Mutations in a minibinder against UPF0235 protein COX00_01150

The target is UPF0235 protein COX00_01150, from the Parcubacteria group.

Target sequence: MKLSVKVLPNAKRSEIVGWLGSALKIKLSAPPMEGRANNELINFLSDFIHCSKSEVTIERGLSGKLKRITLPIDREELDNLLRAYFSGTGS

Starting binder sequence: SEDDIELLEFEKEGGKYEIDFQVKEEGLVYEIRINAETGKIKISNGLEEVEFEESDPLAKEFVAMRDSLTPEKAKEFARRMYRRFREIMRRRQ

Here is the predicted structure of the unmutated complex.
Amino acid sequence: MKLSVKVLPNAKRSEIVGWLGSALKIKLSAPPMEGRANNELINFLSDFIHCSKSEVTIERGLSGKLKRITLPIDREELDNLLRAYFSGTGS
Amino acid sequence: SEDDIELLEFEKEGGKYEIDFQVKEEGLVYEIRINAETGKIKISNGLEEVEFEESDPLAKEFVAMRDSLTPEKAKEFARRMYRRFREIMRRRQ
């Protein structure tokens, strides 16, 4: 599926914050430069979804905080994972 | 209508402003980033990006109203930026 993500770099730890309209807001424990934030985004999402890093694609590597991502799951599966993340983990 | 937008977030940090909005019936979020020190503005939807120089009327308009900016003014500014973005995208096709 395709998903818009707004990235907040330089966080203490990487975490999903919530929705910003149709975009998923994600804090990343990486600086914004030299592709480091993009690499951390791929690592974080692949771990969250339980897929390989190569299955997560950033369609555009623009300099802004807003990214367009392709994921190897559908919206229903994404919604299930998010529901568990926000209600069950308690972290 | 396609000009009906929803303001999602408005942030100010120093001389930099960010306006996030969504157009109803679209699946994309838009981000406007304004550097009030240089007068430069960028708008992006994560696929395409447009930059405006400080001499652009939209950039001058934002600088003139920044100290009195309200959610209503931010929403109207976002609508004008979106119309310009769409016009530019149409010309690029």
């Amino acid at each position: 599926m395709k998903l818009s993500v707004k990235v907040l770099p330089n966080a203490k730890r990487s975490e999903i914050v919530g929705w910003l309209g149709s975009a998923l807001k994600i804090k990343l424990s990486a600086p914004p430069m030299e592709g480091r934030a993009n690499n951390e985004l791929i690592n974080f999402l692949s771990d969250f979804i339980h897929c390989s890093k190569s299955e997560v694609t950033i369609e555009r590597g623009l300099s802004g905080k807003l990214k367009r991502i392709t994921l190897p799951i559908d919206r229903e599966e994404l919604d299930n994972l998010l529901r568990a993340y926000f209600s069950g983990t308690g972290s | 209508s396609e000009d009906d937008i929803e303001l999602l977030e408005f942030e100010k940090e120093g001389g930099k402003y960010e306006i996030d909005f969504q157009v109803k019936e679209e699946g994309l979020v838009y981000e406007i980033r304004i550097n009030a020190e240089t007068g430069k503005i960028k708008i992006s939807n994560g696929l395409e990006e447009v930059e405006f120089e400080e001499s652009d009327p939209l950039a001058k308009e934002f600088v003139a109203m920044r100290d009195s900016l309200t959610p209503e003014k931010a929403k109207e500014f976002a609508r004008r930026m979106y119309r310009r973005f769409r016009e530019i995208m149409r010309r690029r096709q």

All structures and binding outcomes here are computed predictions, not measurements.

Design 1. Q: Does p.Leu28Trp make a stronger predicted binder, a weaker one, or no change? A: A weaker one. Binder Leu28, in strand 3, rests against target Arg68, and so does the larger tryptophan. Binder Glu31 and Glu49 even gain interactions with the target, so the contacts do not explain the decline. The starting design remains the incumbent.

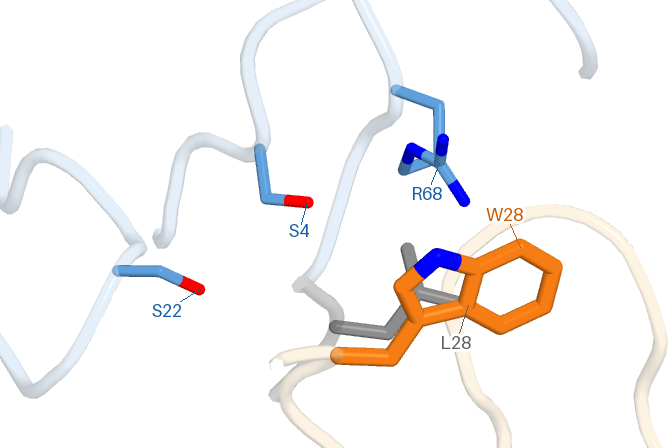
The p.Leu28Trp site, with the old side chain gray, the new one orange, and target Ser4, Ser22 and Arg68 blue. Dashes in these pictures mark polar contacts in a single prediction; some don't hold up in repeat predictions, and the text doesn't count them.

Design 2. Q: How would you describe the predicted impact of p.Met89Ile on binding? A: Negligible, most likely. Binder position 89 lies in helix 2, where neither methionine nor isoleucine keeps a lasting contact with the target. That probably explains why the swap matters little, and it is not kept.

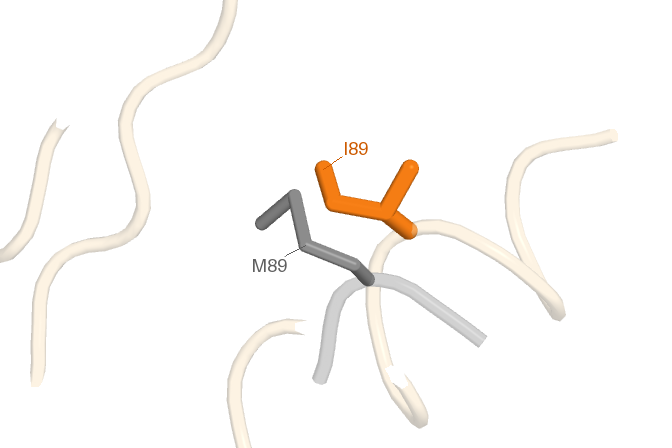
The p.Met89Ile site, with no target residue near enough to draw.

Design 3. Q: Is p.Glu18Lys expected to leave binding intact? A: No, it severely impairs predicted binding. Binder Glu18, in strand 2, forms salt bridges with target Lys6 and Lys65. With lysine there, the binder cannot be placed reliably on the target, plausibly because attraction turns into repulsion. The incumbent stays.

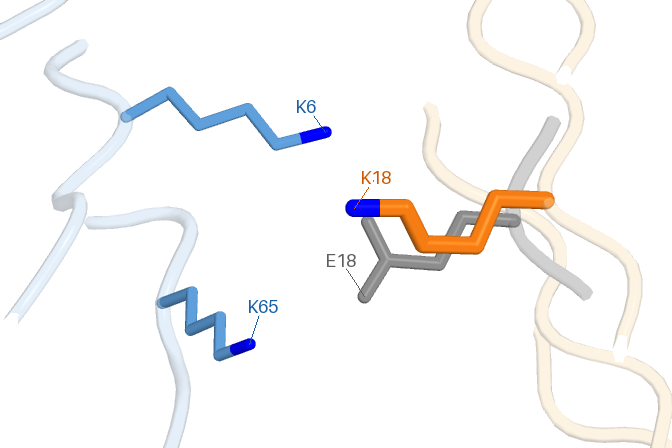
Binder p.Glu18Lys beside target Lys6 and Lys65.

Design 4. Q: Up, down, or flat: predicted binding after p.Glu48Trp? A: Far down. Binder Glu48 reaches from a loop to form a salt bridge with target Arg60, whereas the mutant yields no trustworthy bound structure. Lost charge, added bulk or both could be responsible. Glutamate is retained.

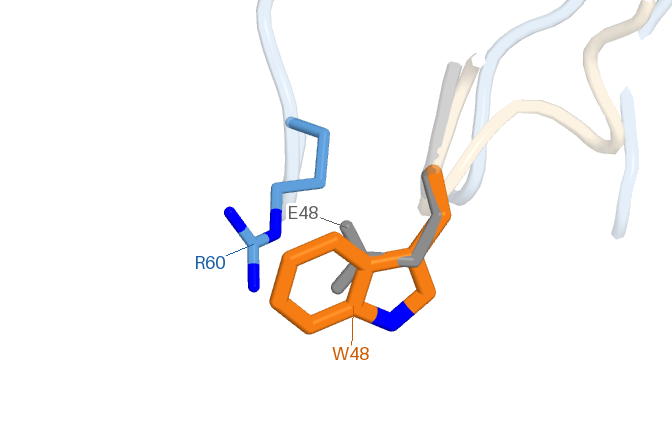
The p.Glu48Trp variant laid onto the earlier design's pose, with target Arg60.

Design 5. Q: What happens to modelled binding if we go with p.Glu48Asp? A: Nothing really; it is roughly unchanged. Aspartate is shorter than glutamate but still pairs with target Arg60. This binder loop position seems to accept either acid far more readily than a large aromatic ring. The incumbent holds.

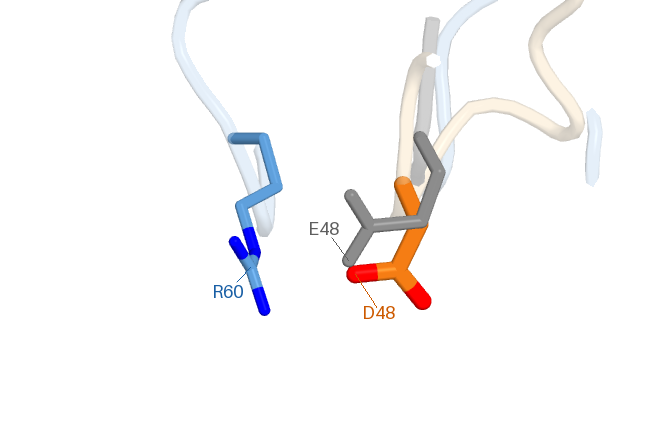
Binder p.Glu48Asp beside target Arg60.

Design 6. Q: Which prediction fits p.Gly27Ser: stronger binder, weaker binder, or no change? A: Essentially no change. Binder Gly27, in strand 3, hydrogen-bonds to target Ser22 through its own backbone, and serine does likewise. Binder Gln22 loses its packing against target Gly21 and a hydrogen bond to Ser22, at no evident net cost. Glycine stays.

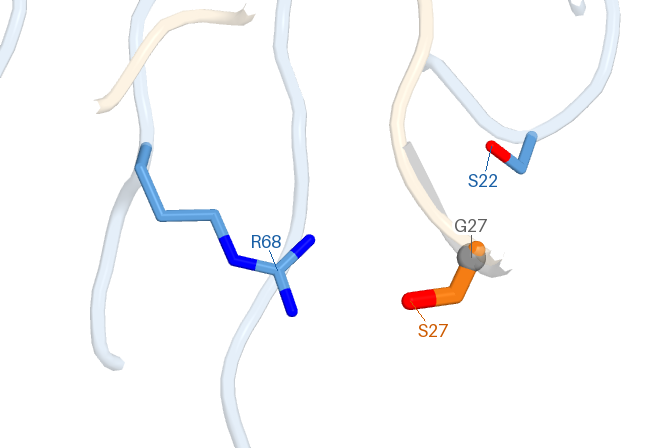
Binder p.Gly27Ser with target Ser22 and Arg68.

Design 7. Q: What is the expected impact of p.Gly27Gln on binding? A: Negligible, most likely. The binder's backbone hydrogen bond to target Ser22 survives again. That bond needs no particular side chain, which may be why glycine, serine and glutamine fare alike. The incumbent is unchanged.

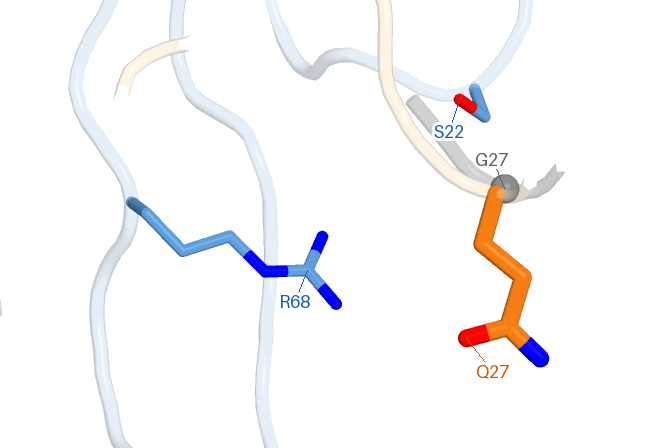
Binder p.Gly27Gln with target Ser22 and Arg68.

Design 8. Q: Does p.Glu31Tyr leave predicted binding intact? A: No, it impairs it greatly. Binder Glu31, in strand 3, makes a salt bridge with target Lys6, and the tyrosine design has no dependable binding pose. Tyrosine can form hydrogen bonds but is neutral and bulkier, so either charge or size could be at fault. It is dropped.

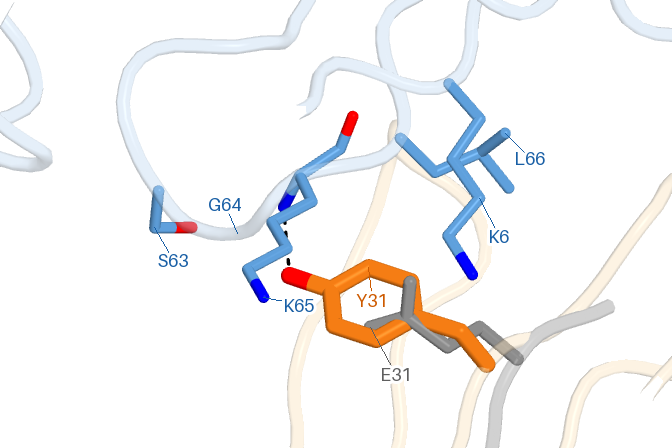
Binder p.Glu31Tyr with target Lys6 and Ser63 through Leu66.

Design 9. Q: Does computed binding go up, down, or stay flat after p.Glu31Val? A: Sharply down. Valine is compact and generally suits strands, yet it cannot replace the salt bridge to target Lys6, and the binder's placement is again uncertain. Together with tyrosine, this points to the missing charge more than to bulk. The incumbent keeps Glu31.

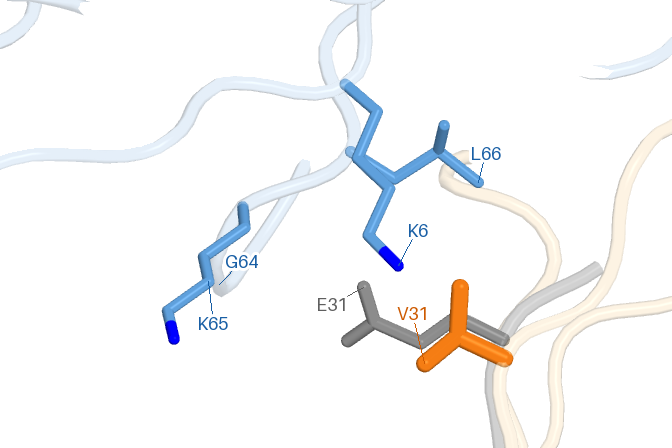
Binder p.Glu31Val with target Lys6, Gly64, Lys65 and Leu66.

Design 10. Q: What happens to predicted binding with p.Glu49Trp? A: It gets weaker. Neither the incumbent's Glu49, in strand 5, nor the tryptophan touches the target consistently, so the contacts offer no explanation. The mutation is left behind.

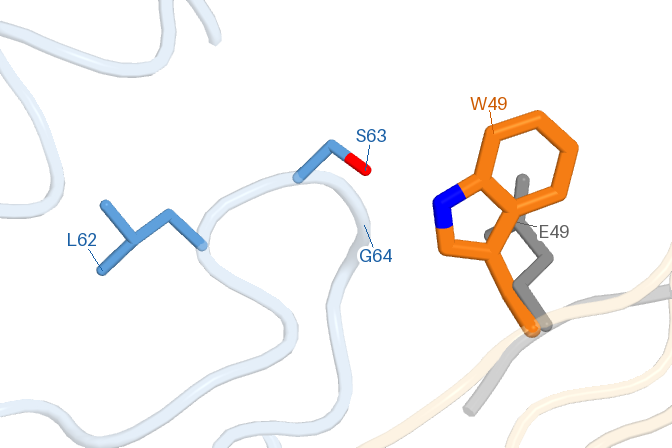
Binder p.Glu49Trp with target Leu62, Ser63 and Gly64.

Design 11. Q: Into which predicted bin does p.Glu9Ile fall: stronger binder, weaker binder, or no change? A: Much weaker binder. Binder Glu9, in strand 1, lies against target Leu20 and forms a salt bridge with target Lys25. With isoleucine, no convincing complex emerges. A hydrocarbon side chain could in principle pack against leucine, so the lost charge pair is the likelier cause. The incumbent stands.

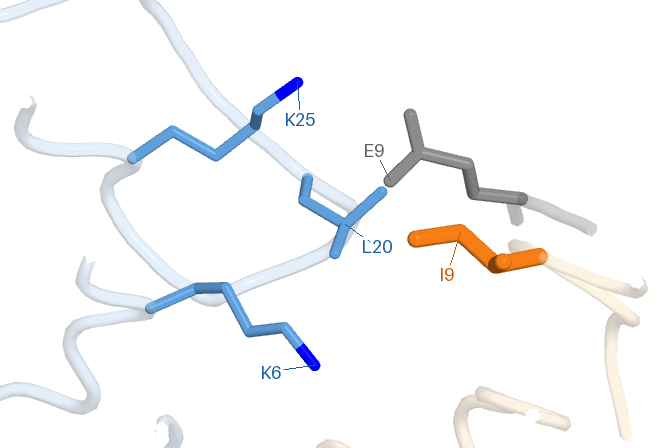
Binder p.Glu9Ile with target Lys6, Leu20 and Lys25.

Design 12. Q: How would you describe the modelled impact of p.Leu47Glu on binding? A: Positive, most likely. Binder Leu47, in a loop, only packs against target Arg68. Glutamate keeps that packing and adds salt bridges to target Lys2 and Arg68, apparently a better match for this basic patch. Binder Glu31 also gains hydrogen bonds to the backbone of target Lys65 and Leu66, and packs against the latter. Binder Glu48 loses its bridge to target Arg60, suggesting that this pair is dispensable here. This design becomes the incumbent.

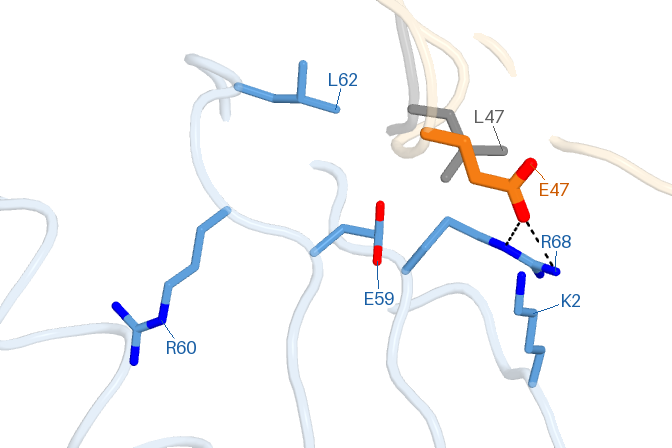
Binder p.Leu47Glu with target Lys2, Glu59, Arg60, Leu62 and Arg68.

Design 13. Q: Is binding predicted to stay intact after p.Gly46His? A: No, it is badly impaired. Binder Gly46, in a loop, only grazes target Glu59, Leu62, Leu66 and Arg68. Histidine presses against target Arg60, Leu66, Lys67 and Arg68 and adds a backbone hydrogen bond with Gly61, while binder Glu47 gains a bridge to target Arg60. However, binder Glu18 and Glu31 lose their bonds to target Lys65, and binder Val29 leaves target Ser22. The added bulk may shift the binder away from these contacts. Glycine stays.

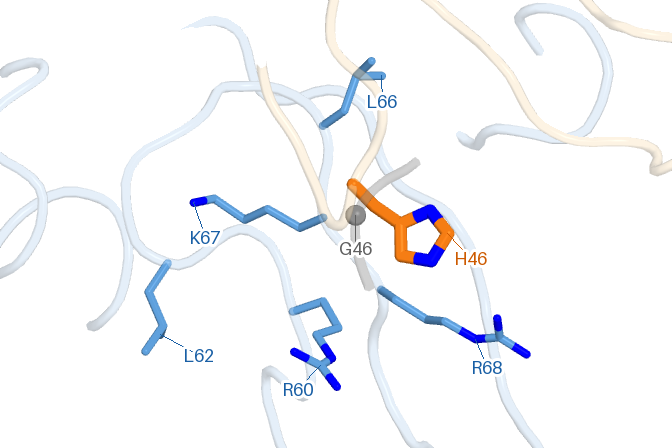
Binder p.Gly46His with target Arg60, Leu62, Leu66, Lys67 and Arg68.

Design 14. Q: Up, down, or flat: expected binding after p.Gly46Asp? A: Down. Where glycine makes only glancing contact, aspartate hydrogen-bonds to target Ser4, packs against Lys67 and forms a salt bridge with Arg68. Yet binder Glu31 loses its hydrogen bonds to the target backbone and its packing against target Leu66. Both replacements for glycine disturb Glu31, suggesting that a side chain here costs more than its new contacts repay. The incumbent holds.

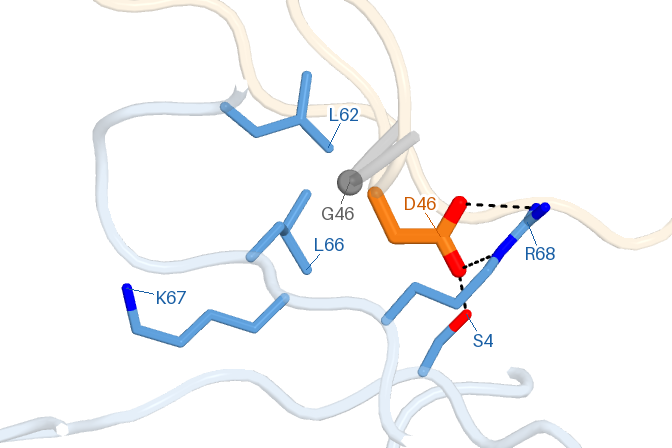
Binder p.Gly46Asp with target Ser4, Leu62, Leu66, Lys67 and Arg68.

Design 15. Q: What happens to computed binding if we go with p.Arg33Met? A: It is roughly unchanged. Binder Arg33, in strand 3, hydrogen-bonds to the side chain and backbone of target Ser63 and lies against Ser63 and Gly64. Methionine keeps only the Gly64 contact, and binder Glu31 loses its bond to the backbone of target Leu66. These hydrogen bonds seem to add little overall. The mutation is not carried forward.

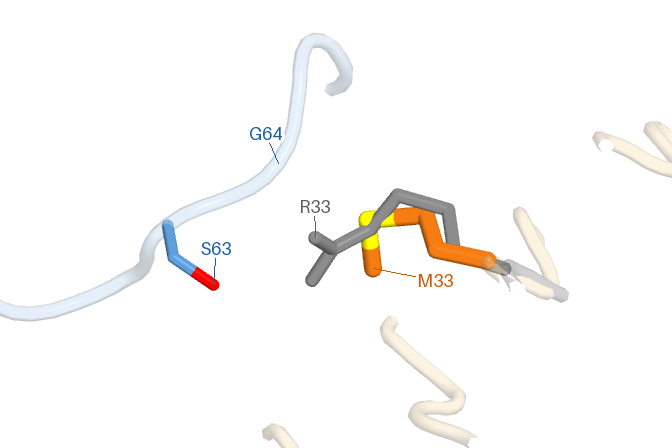
Binder p.Arg33Met with target Ser63 and Gly64.

Design 16. Q: Is the prediction for p.Glu47Trp a stronger binder, a weaker binder, or no change? A: A far weaker binder. Tryptophan lies against target Glu59, Arg60 and Arg68 but gives up the salt bridges to Lys2 and Arg68. Binder Gln22 and Glu31 also lose hydrogen bonds. New bridges from binder Glu11 and Glu48 to target Lys25 and Arg60, respectively, apparently cannot compensate. Glutamate outperforms both leucine and tryptophan here, probably through its charge, and it stays.

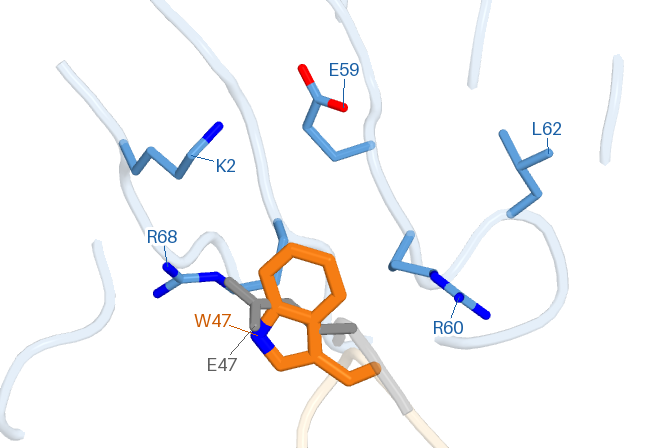
Binder p.Glu47Trp with target Lys2, Glu59, Arg60, Leu62 and Arg68.

Design 17. Q: Does p.Gln22Glu leave modelled binding intact? A: Yes, and it improves it. In binder strand 2, glutamine and glutamate both rest against target Gly21 and hydrogen-bond to the backbone and side chain of target Ser22. The unchanged contacts do not explain the gain, though a carboxylate may accept hydrogen bonds more strongly or suit the target's many basic residues. This design becomes the incumbent.

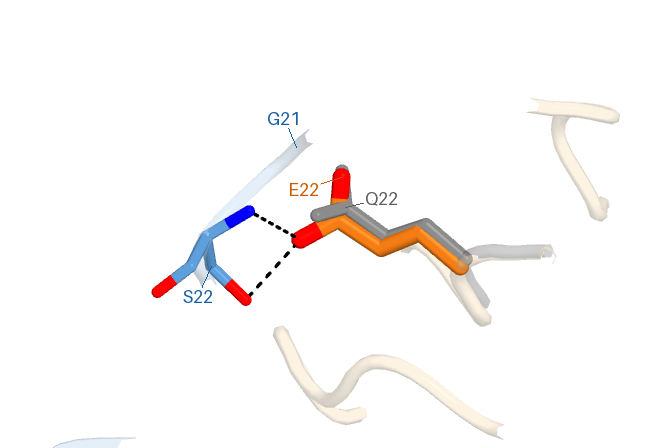
Binder p.Gln22Glu with target Gly21 and Ser22.

Design 18. Q: Up, down, or flat: predicted binding after p.Glu76Ala? A: Flat. Neither side chain at this position in binder helix 2 steadily engages the target. Removing this acid has little effect, which suggests that where a charge sits matters more than the binder's total charge. The incumbent stays.

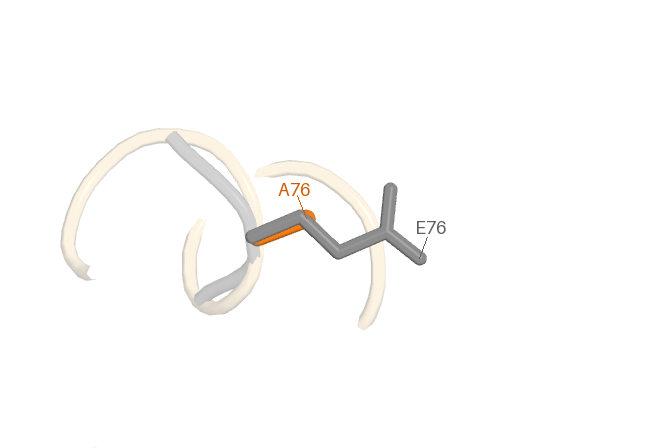
The p.Glu76Ala site, with no target residue near enough to draw.

The best overall is design 17, which carries p.Leu47Glu and p.Gln22Glu. It is predicted to bind far better than the starting design, and its interface is modelled with confidence.

Final binder sequence: SEDDIELLEFEKEGGKYEIDFEVKEEGLVYEIRINAETGKIKISNGEEEVEFEESDPLAKEFVAMRDSLTPEKAKEFARRMYRRFREIMRRRQ

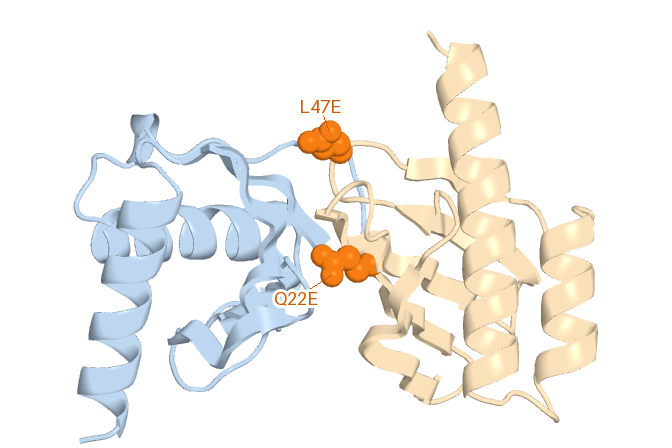
The whole final complex, with the target pale blue, the binder pale orange, and the side chains changed by p.Gln22Glu and p.Leu47Glu as orange spheres.

Q: What does this target want from a binder? A: The predictions favor acidic side chains facing the target's lysines and arginines. Binder Glu9 pairs with target Lys25, Glu18 with target Lys6 and Lys65, Glu31 with target Lys6, and Glu47 with target Lys2 and Arg68. Every mutation away from these glutamates sharply lowers predicted binding. Glutamate is also favored over glutamine at binder position 22, opposite target Gly21 and Ser22. Binder Asp20 adds a salt bridge to target Lys6, and binder Leu8 and Val29 supply hydrophobic packing, though no design tests these positions.

Other binder positions appear more forgiving: 27 accepts glycine, serine or glutamine, 33 accepts arginine or methionine, and 48 accepts either acid. The predictions favor keeping glycine at binder position 46, even though larger residues touch more of the target. They argue against tryptophan at binder positions 28, 47, 48 and 49, and against neutralizing or reversing the charges that carry the interface.